The target was large ribosomal subunit protein bL25 from Desulfovibrionaceae.

Target sequence: MKEQVSLTVRARDAKGKGPNRRMRAEKLIPGIYYDDKGQNIPVVVEDLPFRKAYKKVGSSRVFDLVIDQEGQTQTHPSLIWVVQNHPWKNQVDHVDFYGVDPKKPIHVHVLVEITGKAKGVAVGGKLEIHRETIEVVCLPADIPDKIVIDVTELAMGQHIDVKTLAMPQGVKAVFDQNYAIVGVINPAAEGEEEGAAGK

Starting minibinder sequence: GYEKYRPFRFYVYQPGGSPPEPVIVYVPKGKFERFEELSKKVAKENFEKAKKVSPDAPPSEILKLRREARKEALERLKKILKKLEKE

All structures and changes in binding came from computation, not from measurement.

The first step was Y11->L, in the first strand of the binder, which initially had no reliably modelled placement on the target. The predicted effect was highly favorable for binding, and the variant became the parent sequence. L11 packed against target Y34, suggesting that a compact hydrophobic side chain fitted beside this ring better than a bulky tyrosine.

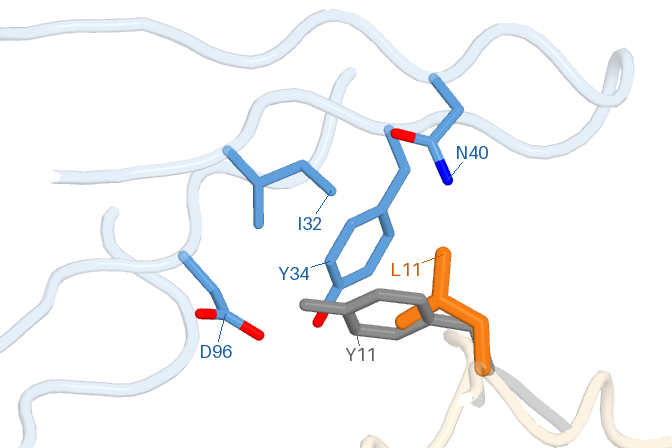
Y11->L near target Y34, with the old side chain in gray, the new one in orange and target residues in blue. The close-ups each come from a single predicted structure, whose polar contacts are dashed; some don't hold up in repeat predictions, and the text doesn't count them.

Next came P20->K, at a loop proline that lay against target Y34 and Y98 and made a backbone hydrogen bond to target W81. The prediction was that binding would be severely compromised. The variant could not be placed with confidence, probably because a flexible, charged lysine neither braced the loop nor suited the aromatic surface.

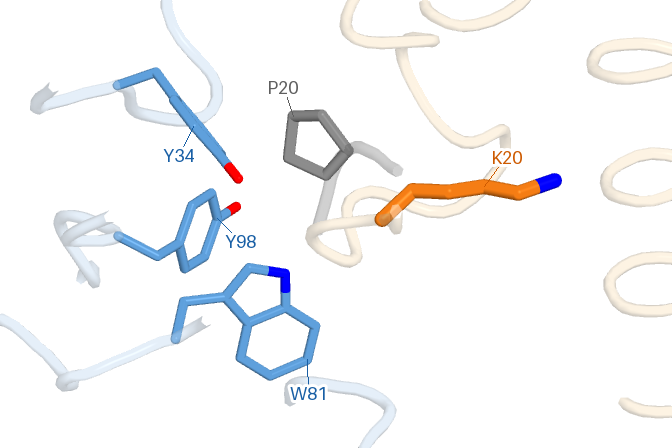
P20->K, overlaid on the earlier pose, near target Y34, W81 and Y98.

L63->P and R66->H were combined in the second helix, where L63 touched target V174, F175 and D176, and R66 formed a salt bridge with target E135. So edited, the binder was expected to bind less strongly. Neither new residue kept a stable contact, although binder P59 now packed on target V174. Helix distortion by proline and loss of the charge pair were both plausible causes.

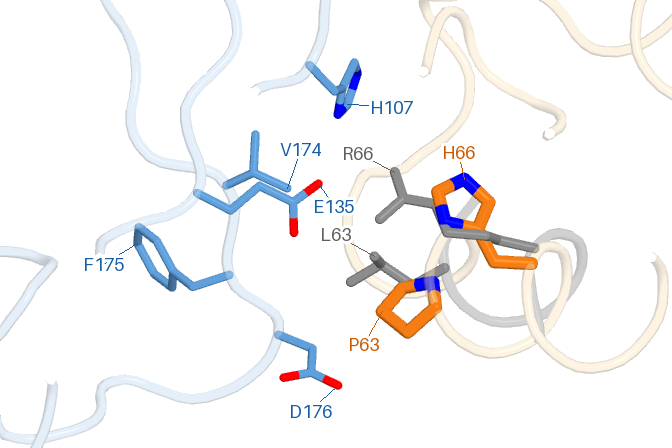
L63->P and R66->H near target E135, V174, F175 and D176.

R9->E replaced a first-strand arginine that rested on target H94 and paired with target D96. Introduced into the parent sequence, it was a predicted setback. E9 put a negative charge beside target D96, likely turning attraction into repulsion, and binder L63 lost touch with target V174.

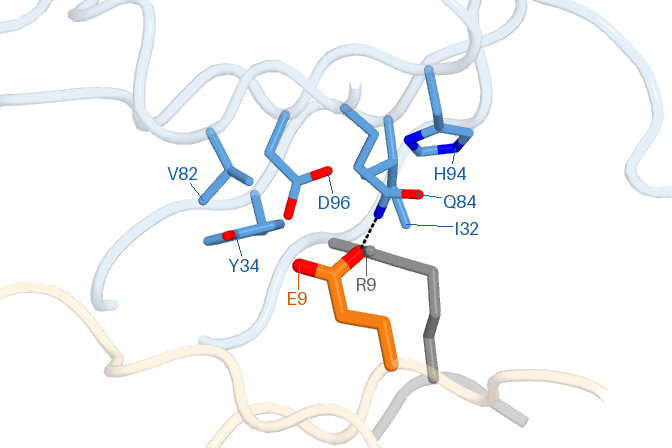
R9->E near target H94 and D96.

The following step paired R9->K with R66->L, replacing the arginines that bridged to target D96 and E135, respectively. What these swaps did was sharply reduce predicted binding. No dependable pose remained. Lysine preserved the charge at position 9 but not arginine's flat hydrogen-bonding group, while leucine removed the charge at 66; their effects could not be separated.

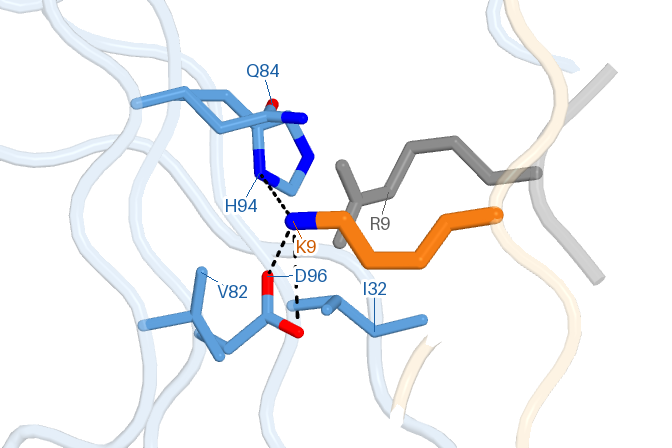
R9->K near target Q84, H94 and D96.

Y13->W and P59->M altered a loop residue that grazed target D35, G38 and Q39 and a second-helix residue that grazed target V174 and F175. The computed effect was favorable, and both were retained. W13 packed on target D35, D36 and Y98, and M59 on target A173, V174 and F175. The larger side chains may have buried enough surface to offset lost contacts from binder G16 and I62 to target H107, and from binder F47 to target K37.

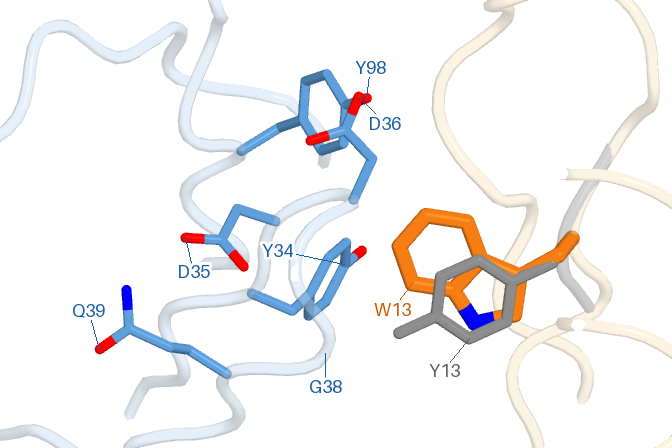
Y13->W near target D35, D36 and Y98.

D56->N, at a loop position with no persistent target contact, was tried with M59->A, which shortened the methionine lying on target A173, V174 and F175. With these swaps, the modelling indicated, binding would be improved, and the parent sequence took both. N56 brushed target P105, and A59 still touched target V174. Binder G16 and G17 gained backbone hydrogen bonds to target H107, and binder P19 packed on target I106, although binder R66 lost a hydrogen bond to that histidine. Removing bulk or charge may have let the loop settle against the target strand.

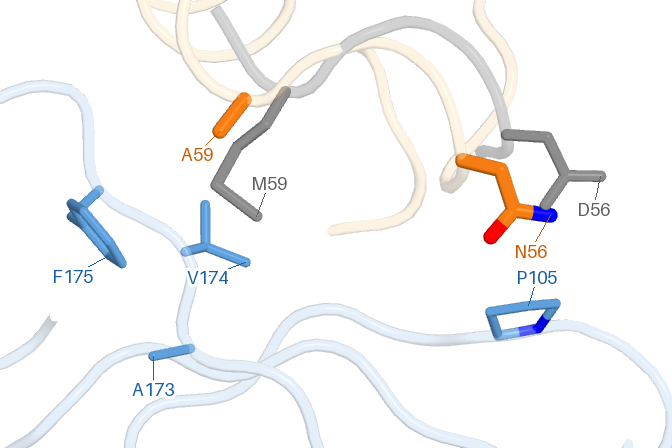
M59->A and D56->N near target P105, A173, V174 and F175.

W13->P removed the indole ring lying against target D35, D36 and Y98. The resulting binder was predicted to bind much less strongly. P13 made no lasting contact, and renewed packing of binder F47 on target K37 did not compensate. Proline presumably lacked the reach of an aromatic side chain and may also have bent the loop.

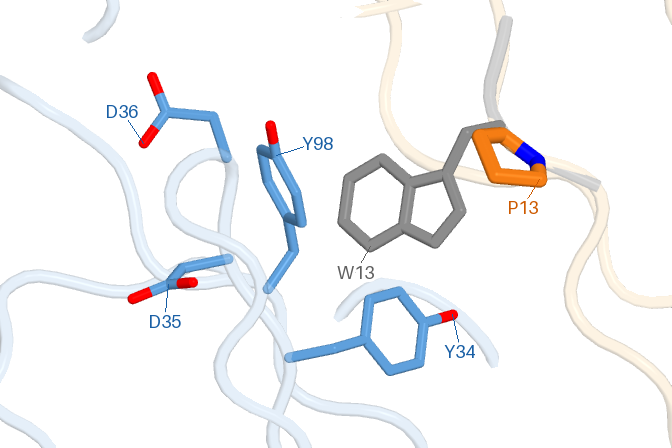
W13->P near target D35, D36 and Y98.

A59->F and I62->H changed second-helix residues that contacted target V174 and H107, respectively. Together they were a setback for computed binding. F59 reached target H107, E135, V174 and F175, while H62 only skimmed target H107. Binder R66 regained its hydrogen bond, but binder G16, P19 and P55 lost their contacts with target H107, I106 and P105, respectively. The added bulk may have displaced these loops.

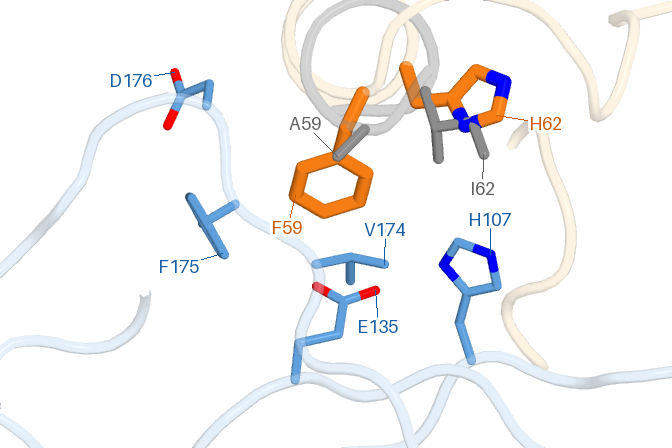
A59->F and I62->H near target H107, E135, V174 and F175.

R66->A tested the salt bridge to target E135 in isolation. Its effect was to reduce predicted binding. A66 held no regular contact, and binder P55 lost both its packing on target P105 and its backbone hydrogen bond to target H107. The arginine thus appeared to supply a charge pair and help position neighboring parts of the binder.

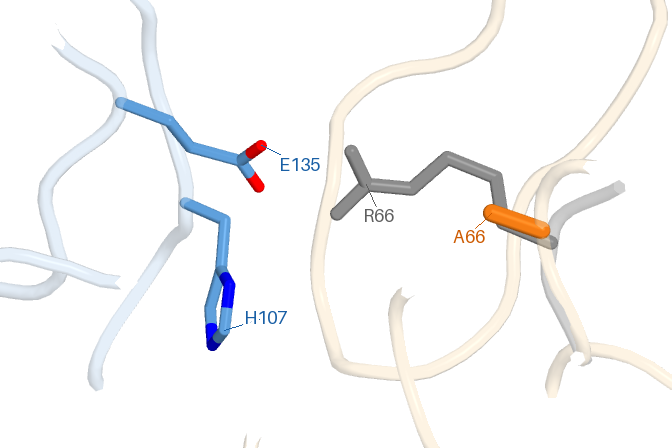
R66->A near target H107 and E135.

S18->R and K51->I followed, at a loop serine in marginal contact with target H107 and E135 and a first-helix lysine in marginal contact with target D36. The predicted effect was favorable, and both entered the parent sequence. R18 packed on target W81, H107 and H109 and hydrogen-bonded to the last, whereas I51 remained peripheral. Binder R9 also regained packing on target H94, and binder R66 its hydrogen bond to target H107. Arginine's ability to lie across rings while donating hydrogen bonds made it the likelier contributor, though it was not tested alone.

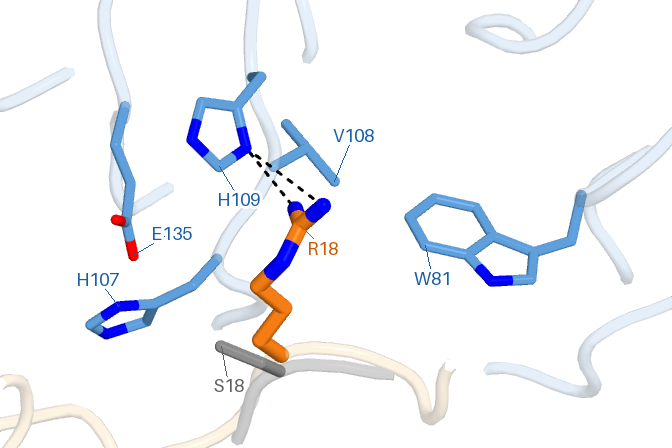
S18->R near target W81, H107 and H109.

R18->Y replaced that arginine on target W81, H107 and H109, while R67->G removed a side chain that lightly touched target D176. If both were made, binding would be greatly compromised, according to the prediction. The complex no longer had a credible pose. Tyrosine may have been too rigid for the site, and glycine may have destabilized the helix.

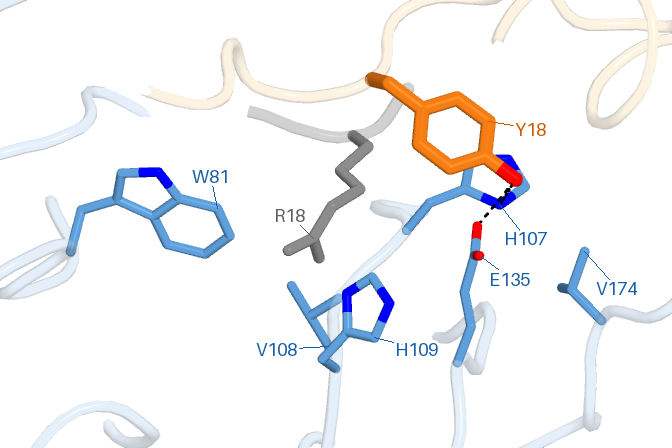
R18->Y near target W81, H107 and H109.

R18->Q altered the same ring-facing position, alongside P55->K at the loop proline contacting target P105 and H107. This binder was expected to bind far less strongly. Q18 made only glancing contact with target H107, H109 and E135. K55 formed a salt bridge with target D36, which apparently could not replace the packing and hydrogen bonds of the original residues.

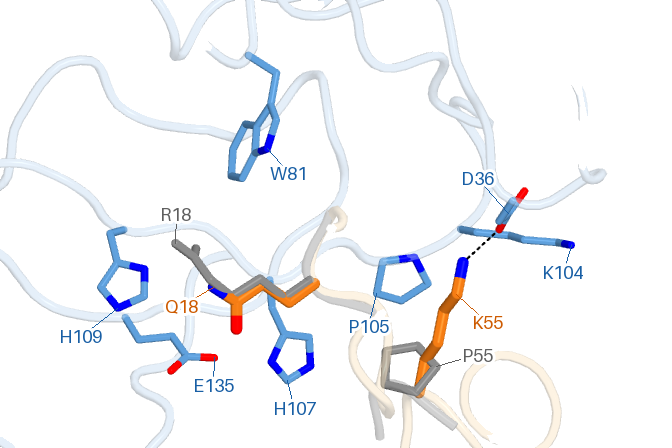
R18->Q and P55->K near target D36, P105, H107 and H109.

G17->A, at the glycine hydrogen-bonded to the backbone of target H107, accompanied R18->V at the adjacent arginine. The pair was a predicted setback. A17 preserved the backbone bond, but V18 packed only on target H107, and binder R9 lost a hydrogen bond to target Q84. Valine was probably too short to span the target's rings, although a cost from alanine was not excluded.

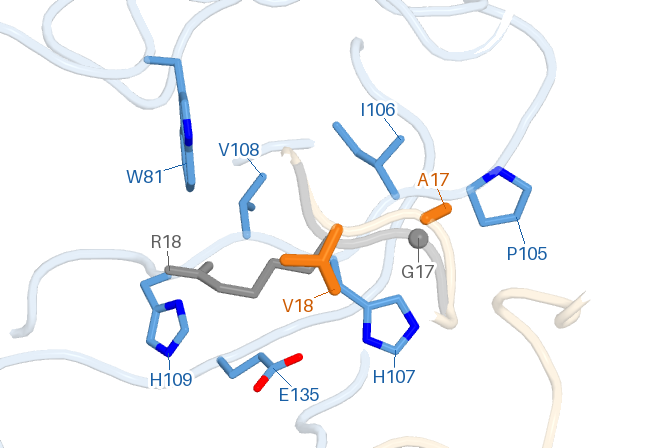
G17->A and R18->V near target W81, H107 and H109.

P19->E and L63->Y replaced a loop proline resting on target W81, Y98 and I106 and a helix leucine resting on target F175 and D176. What they did was greatly reduce computed binding. The binder's placement became uncertain, perhaps because glutamate brought charge into a hydrophobic patch or tyrosine crowded the helix contact.

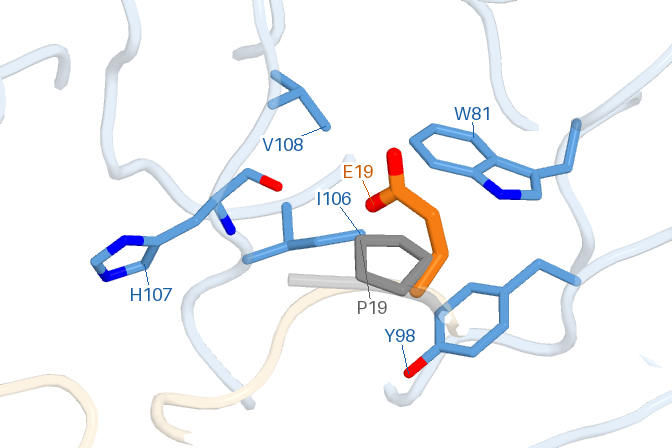
P19->E, overlaid on the earlier pose, near target W81, Y98 and I106.

P22->N and F47->L changed a second-strand residue touching target V82 and a first-helix residue touching target D36 and G38. The predicted effect was highly unfavorable. N22 hydrogen-bonded to target D96, and L47 and binder I51 packed on target D36. However, binder R9 lost its bond to target Q84, and binder L63 its packing on target F175. The new polar contact seemed a poor exchange for the lost packing.

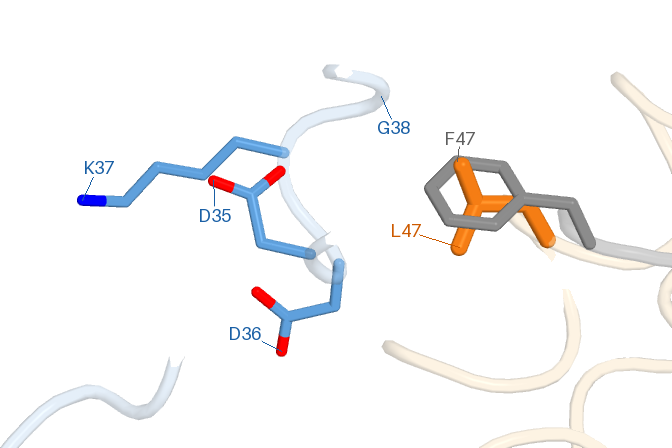
F47->L near target D36 and G38.

The best design was therefore the parent sequence established by S18->R and K51->I, which also carried Y11->L, Y13->W, D56->N and alanine in place of P59. It had a confidently modelled interface and far better predicted binding than the start.

Final minibinder sequence: GYEKYRPFRFLVWQPGGRPPEPVIVYVPKGKFERFEELSKKVAKENFEKAIKVSPNAPASEILKLRREARKEALERLKKILKKLEKE

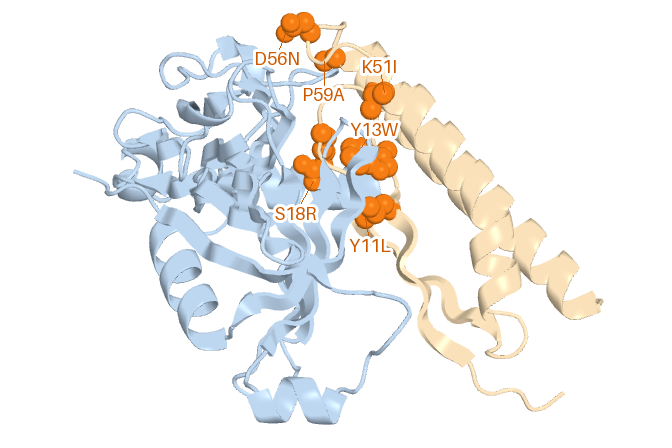
The final complex, with the target in pale blue, the binder in pale orange and side chains differing from the start as orange spheres.

Overall, the predictions favored hydrophobic coverage of target Y34, W81 and Y98, supplied by a compact leucine at binder position 11, a large aromatic at 13 and prolines at 19 and 20. They favored arginines at 9 and 66, opposite target D96 and E135, and at 18, across target W81, H107 and H109. Target H107 took backbone hydrogen bonds from binder G16, G17 and P55. Binder P22, F47, L63 and a small residue at 59 completed the preferred surface, though their support came from paired swaps. The predictions argued against negative charge facing target D96, shortening the arginines, replacing interface prolines with polar or charged residues, and adding helix bulk at the expense of loop contacts.